Refining a minibinder against CopC

The target is copper resistance protein CopC from a Betaproteobacteria bacterium.

Target sequence: MQVAAIALTPGIARAHAIVVAAQPAMNSTVLPGELEIRLDFNSRIDQKRSRLSLQRPDGGEVAVALAPGGASGVLAGRAQVAGEGRWKLRWQILSLDGHITRGEVSFSVSDGARAR

Starting binder: DPDNYNYLAKVAVYLRDDDDDDEDDLEPVYRWEALASSEDEAREIVRAMLEIFPDLVASGDYIIRYRIEAL

Co-folded model of the target and the binder:
Amino acid sequence: MQVAAIALTPGIARAHAIVVAAQPAMNSTVLPGELEIRLDFNSRIDQKRSRLSLQRPDGGEVAVALAPGGASGVLAGRAQVAGEGRWKLRWQILSLDGHITRGEVSFSVSDGARAR
Amino acid sequence: DPDNYNYLAKVAVYLRDDDDDDEDDLEPVYRWEALASSEDEAREIVRAMLEIFPDLVASGDYIIRYRIEAL
């Protein structure tokens, strides 16, 4: 178990903060309401100079306030997701080595009774 | 080149779906990009990204594409 993880993480990739886990997960479905957001990275990040946002189904974009005091490889926050449809969680990360990375995951918001 | 970042490494993940008419209309469920100072660095970044999610490939539910762009 541990051997594969060590062999697969070269030093260049650790200089670029890469998401290793995301909540909401790609292609997941969540209920309307308060959404907990968490991104885990493979290396340390500058949380103050990193950003989270959500794109609503209509294309509008809303910044997500970052939770303070998290571990140095984590971005976390909370947001209200009210509209049903396809949303995107977007991030821009500055690693402590000064490298910028960007990414996004798509997920859906659906109240199951209304989806029919 | 004398500039620090001359390459852009991109990875995109798509949901595999036989119902789609044309793959050009697919929207990715995950996208990631990073600037790199050399083609070799960009390739290592892509390799690392692909190796972090080995179960994604093994599931058969996703299509993963990558590209390295000179800037």

All structures and binding effects described here are computed, not measured.

1. The starting binder is the first reference. This round makes A34→P in its second strand, where alanine rests on target T101, and E41→Y in its first helix, where glutamate lies against target I12 and H16. When the pair is modeled, the complex is destabilized. No reliable pose emerges, so the cause is uncertain, though proline generally suits strands poorly. Both replacements are dropped.

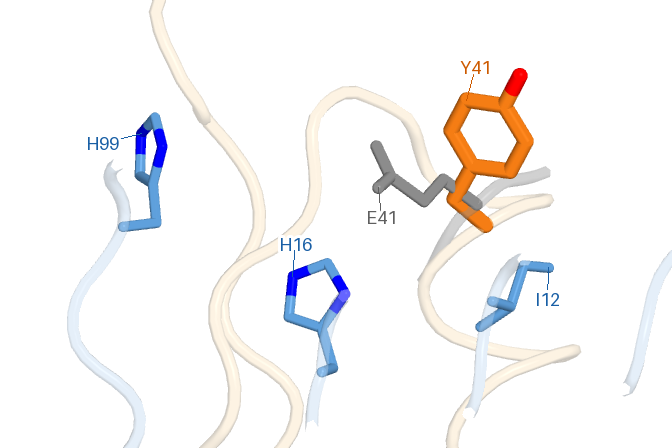
E41→Y near target I12, H16 and H99, with the old side chain gray, the new one orange and target residues blue. Each close-up shows one of several predicted models, with close polar atoms joined by dashes; the description keeps to bonds found in a majority of the models.

2. Next come P28→Q, V29→A, A48→H and Y62→H. P28 hydrogen-bonds through its backbone to target S106, and V29 pairs with that residue while covering target M26 and N27. A48 meets target A13, and Y62 grazes M26 and N27. The model suggests that this set loosens binding. Its placement is uncertain, but shrinking V29 may strip cover from M26. The reference stays.

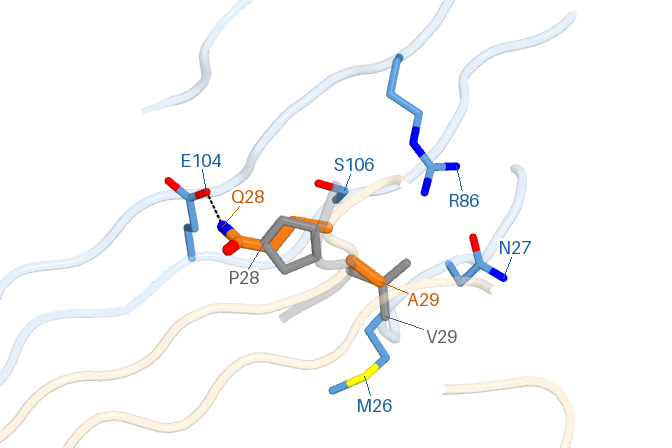
V29→A and P28→Q near target M26, N27 and S106.

3. Y30→M changes a second-strand residue lying on target M26, W91 and V105, while Y62→H again alters a light contact with target M26 and N27. Judged against the reference, the pair confers essentially no change in predicted binding. Methionine reaches the same partners as tyrosine, suggesting that this hydrophobic patch does not require a ring. Neither replacement is adopted.

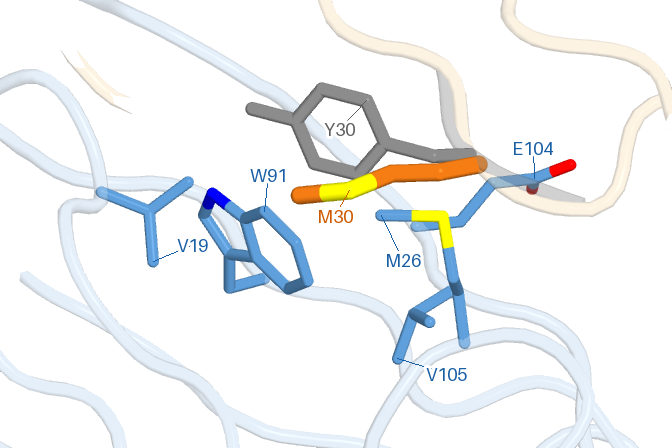
Y30→M beside target M26, W91 and V105.

4. D1→G changes a terminus with no lasting target contact, and E44→A shortens a helix residue touching target I12. When they are introduced, the predicted complex is about as tight as before. A44 no longer reaches I12, so that contact appears dispensable. The reference is unchanged.

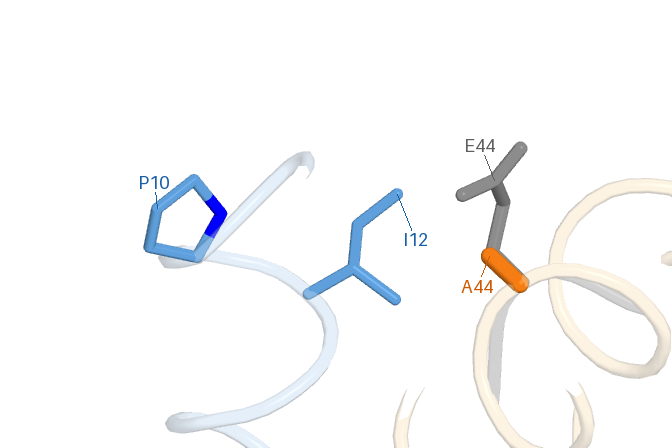
E44→A near target P10 and I12.

5. Y30→M returns with W32→L, replacing the strand's rings that lie on target M26, W91 and V105 and on target I18 and T101, respectively. When these are modeled, the complex is stabilized. M30 keeps M26 and V105, while L32 lightly brushes target I18, V19, W91, R102 and G103. Binder V13 gains M26, although binder Y5, P28 and A48 lose contacts. Since Y30→M appeared neutral in round 3, leucine is the likelier contributor, perhaps letting the strand settle more comfortably than tryptophan does. This becomes the reference.

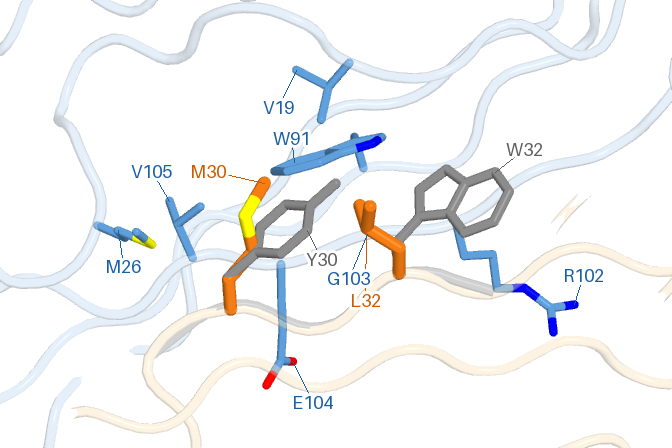
Y30→M and W32→L among target V19, M26, W91 and V105.

6. This round combines L15→M, E27→A, L32→A and E41→D. L15 sits on target N27, E27 grazes target R86 and K88, L32 brushes the patch around target V19 and W91, and E41 touches target I12. The modeled complex suggests looser binding than the reference. D41 keeps I12, but M15 only skims N27, A27 loses contact, and A32 no longer reaches I18, V19 or W91. Thinner hydrophobic packing is a plausible cause, and the set is discarded.

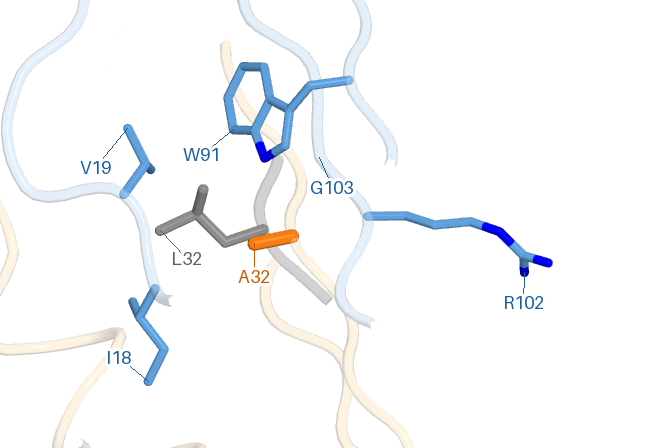
L32→A near target I18, V19 and W91.

7. The replacements are L32→H, E33→L, E44→V and L56→F. L32 borders target V19 and W91, and E33 forms both a backbone hydrogen bond and a salt bridge with target R102. E44 touches target I12, and second-helix L56 touches target M26. Against the reference, they confer diminished predicted binding. H32 leans on V19 and F56 stays on M26, while V44 leaves I12 and L33 retains only the backbone bond. A polar ring in a greasy site may be costly, though no replacement is isolated. None is kept.

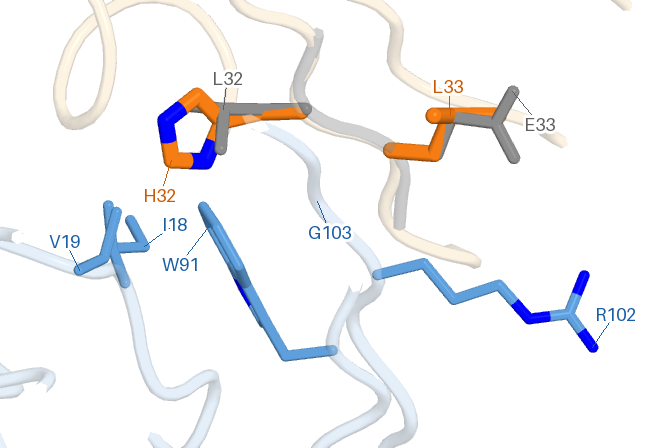
L32→H and E33→L near target V19, W91 and R102.

8. L15→I alters a first-strand contact with target N27, and V29→L enlarges the residue that covers target M26 and N27 and pairs with S106. With both introduced, the modeled complex is no different in strength. I15 only grazes N27, while L29 preserves valine's contacts, so either aliphatic side chain seems adequate at 29. The reference stands.

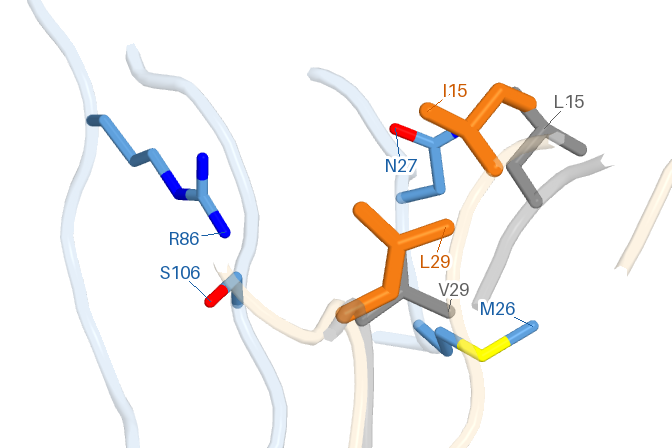
V29→L and L15→I beside target M26, N27 and S106.

9. L32→R, E33→L and A34→I rewrite consecutive strand residues facing target V19 and W91, R102, and T101, respectively. E44→D shortens the contact with target I12. When the set is modeled, the complex is strongly destabilized. No dependable pose is found, but plausible problems are a charge in the hydrophobic site at 32 and crowding at 34. The set is rejected.

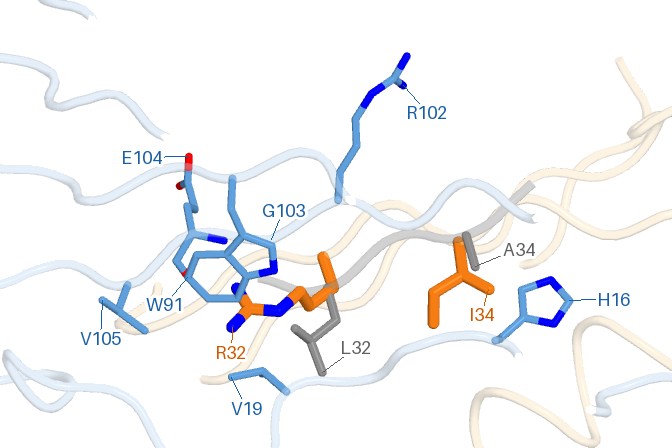
L32→R and A34→I overlaid on the reference's pose, near target H16, V19 and W91.

10. E33→Q neutralizes the salt-bridge partner of target R102, and E44→D again shortens the side chain on target I12. The model suggests that binding is essentially unchanged. Q33 loses the salt bridge but keeps the backbone bond, and D44 still touches I12. Strand pairing probably matters more here than charge. The reference is retained.

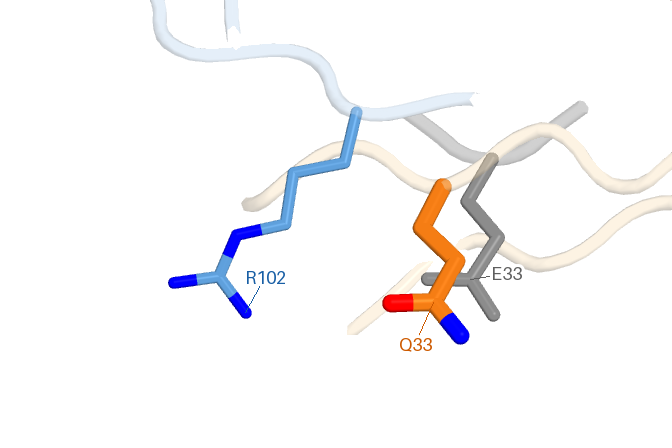
E33→Q opposite target R102.

11. R31→K changes a residue that pairs with target E104 through the backbone, lies against it and forms a salt bridge with it. L56→I reshapes a contact with target M26. Relative to the reference, they confer no clear change in predicted binding. K31 keeps the pairing and packing without the salt bridge, which again looks optional, and I56 still meets M26. Neither is carried forward.

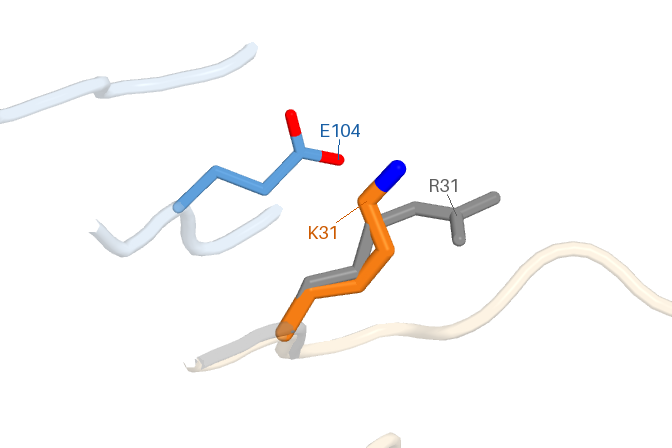
R31→K opposite target E104.

12. M30→F puts a ring where methionine touches target M26 and V105, and I45→V trims a helix residue on target H16. When they are introduced, the predicted complex is about equally tight. F30 additionally reaches target V19, W91 and E104, and V45 adds target I12, but binder V13 loses M26. Broader contact does not necessarily improve a prediction, and the reference remains.

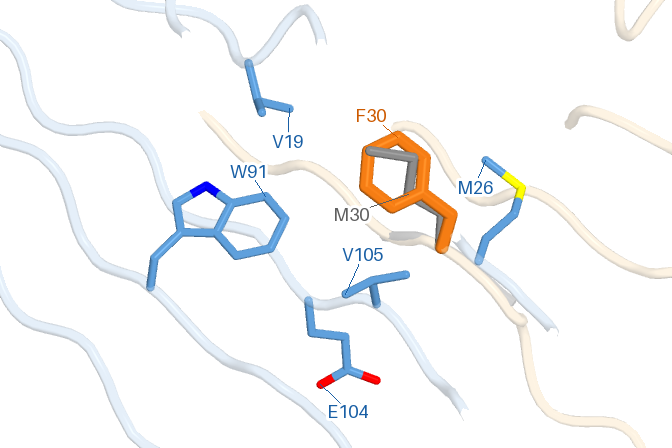
M30→F among target V19, M26, W91 and V105.

13. V29→Y, M30→L and L32→K change the strand residues over target M26 and N27, M26 and V105, and V19 and W91, respectively. D40→M alters a position without steady contact. When these are modeled, the complex is destabilized. Y29 adds target R86 and L30 keeps methionine's partners, while K32 lies on target I18 and V19 and hydrogen-bonds to the V19 backbone. That bond may not repay the cost of burying a charge, although the other replacements could contribute. All are dropped.

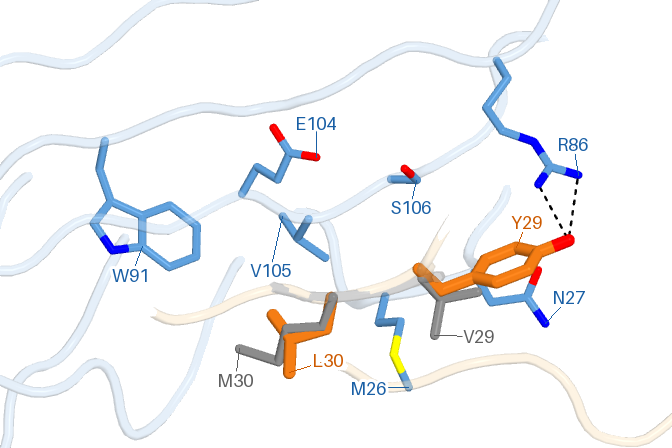
V29→Y and M30→L near target M26, N27, R86 and V105.

14. P2→I changes a loop residue with no stable target contact, and I52→V shortens a helix residue on target I18 and V20. The modeled complex suggests no real change in binding. V52 gives up I18 but holds V20, so a slightly smaller hydrophobic residue seems tolerated. The reference stays.

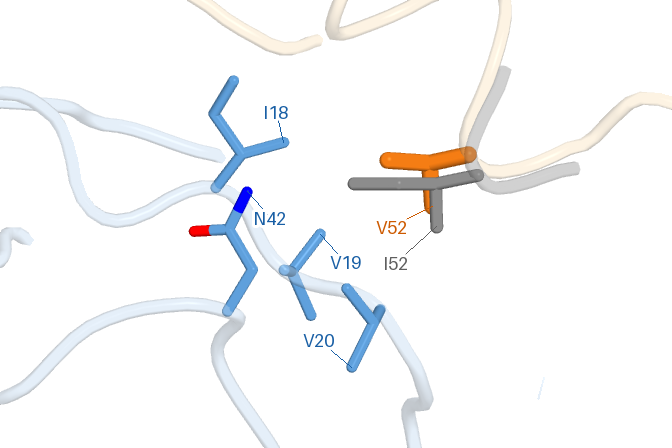
I52→V beside target I18 and V20.

15. This round makes R16→I, A34→G, I45→V and M49→I. Binder R16 has no steady contact, A34 rests on target T101, and the helix residues I45 and M49 sit on target H16 and I18, respectively. Judged against the reference, the set confers improved predicted binding. V45 and I49 keep their partners, binder I16 makes no lasting contact, and G34 lightly touches target H16, I100 and T101. Binder L32 now packs firmly against target V19 and W91, and binder E41 hydrogen-bonds to target H99. Smaller side chains may allow a closer approach, though no single replacement can be credited. This is the new reference.

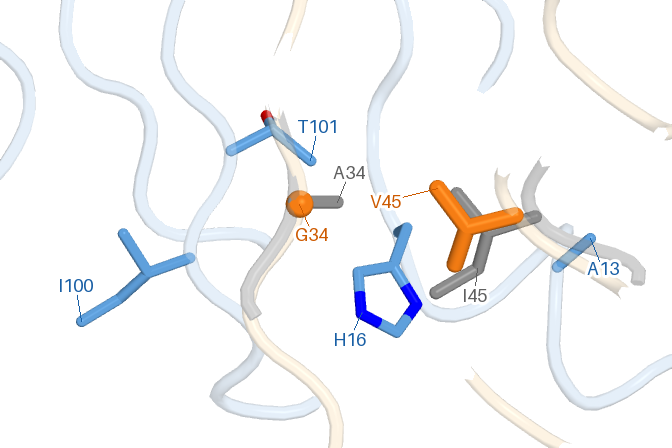
A34→G and I45→V near target H16, I100 and T101.

16. The next set is L15→E, E41→D, E44→R and L56→F. L15 touches target N27, E41 lies on target H16 and bonds to H99, E44 has no steady partner, and L56 covers target M26. With these introduced, the predicted complex is weaker. E15 hydrogen-bonds to N27 and R44 skims target A13, but D41 only grazes the histidines, F56 leaves M26, and binder F53 loses target V19. Aspartate may be too short for the H99 bond, and lost packing probably adds to the cost. The set is not kept.

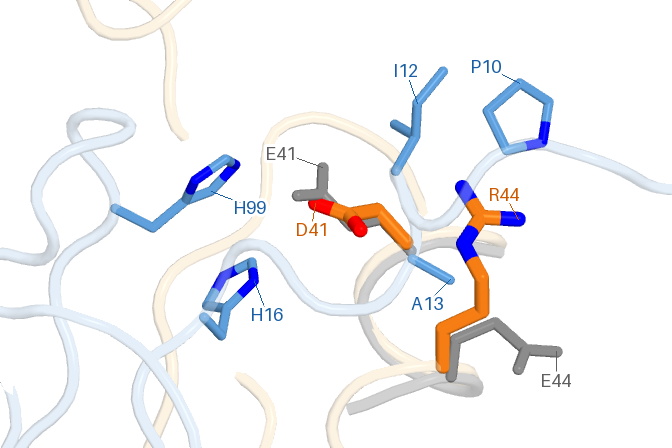
E41→D and E44→R near target A13, H16 and H99.

17. V13→G removes a side chain on target M26, and E27→I replaces the salt-bridge partner of target K88. L35→I changes a residue bonded through its backbone to target H16 and I100, while R47→Q alters one without steady contact. When they are modeled, the complex is strongly destabilized. I35 keeps leucine's contacts, but I27 only brushes target R86. G13 and binder L56 lose M26, and binder F53 loses target V19, although binder V57 gains M26. Glycine may loosen the first strand and disturb the packing around M26, with the lost salt bridge possibly contributing. The set is rejected.

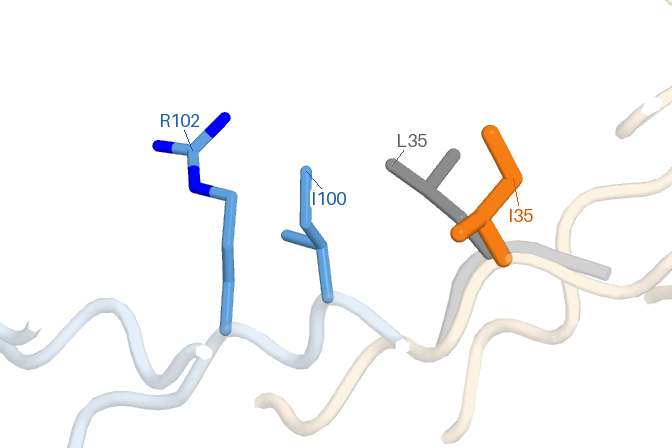
L35→I beside target I100 and R102.

The best design is the reference from round 15, carrying R16→I, Y30→M, W32→L, A34→G, I45→V and M49→I. It is predicted to bind far better than the starting binder, with a confidently modeled interface.

Final binder: DPDNYNYLAKVAVYLIDDDDDDEDDLEPVMRLEGLASSEDEAREVVRAILEIFPDLVASGDYIIRYRIEAL

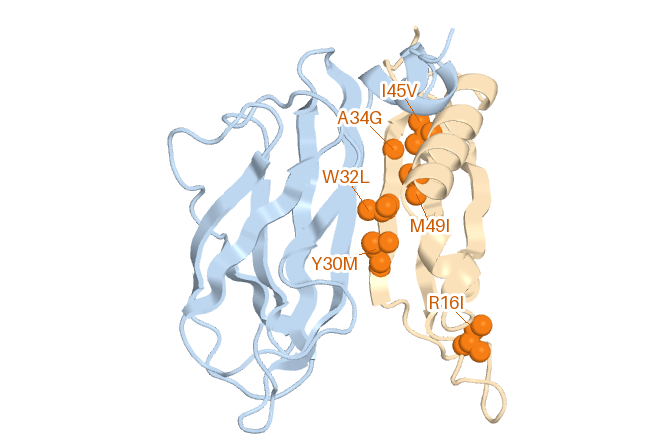
The final complex, with the target pale blue, the binder pale orange and side chains that differ from the start as orange spheres.

The predictions favor a binder strand whose residues 29, 31, 33 and 35 pair through the backbone with target S106, E104, R102 and I100. The salt bridges at 31 and 33 appear optional. Hydrophobic side chains surround this pairing: binder V13, V29, M30, L56 and Y62 gather on target M26, while I49, I52 and F53 cover target I18, V19 and V20. Position 30 accepts methionine or an aromatic ring. The preferred choices elsewhere are leucine at 32 against target V19 and W91, a very small residue at 34, and glutamate at 41 to reach target H99. Position 44 is forgiving.

The predictions argue against alanine, histidine or positive charge at 32, proline or isoleucine at 34, aspartate or tyrosine at 41, phenylalanine at 56, and stripping side chains away from target M26. Each of these was tried alongside other replacements, so the individual blame remains an inference.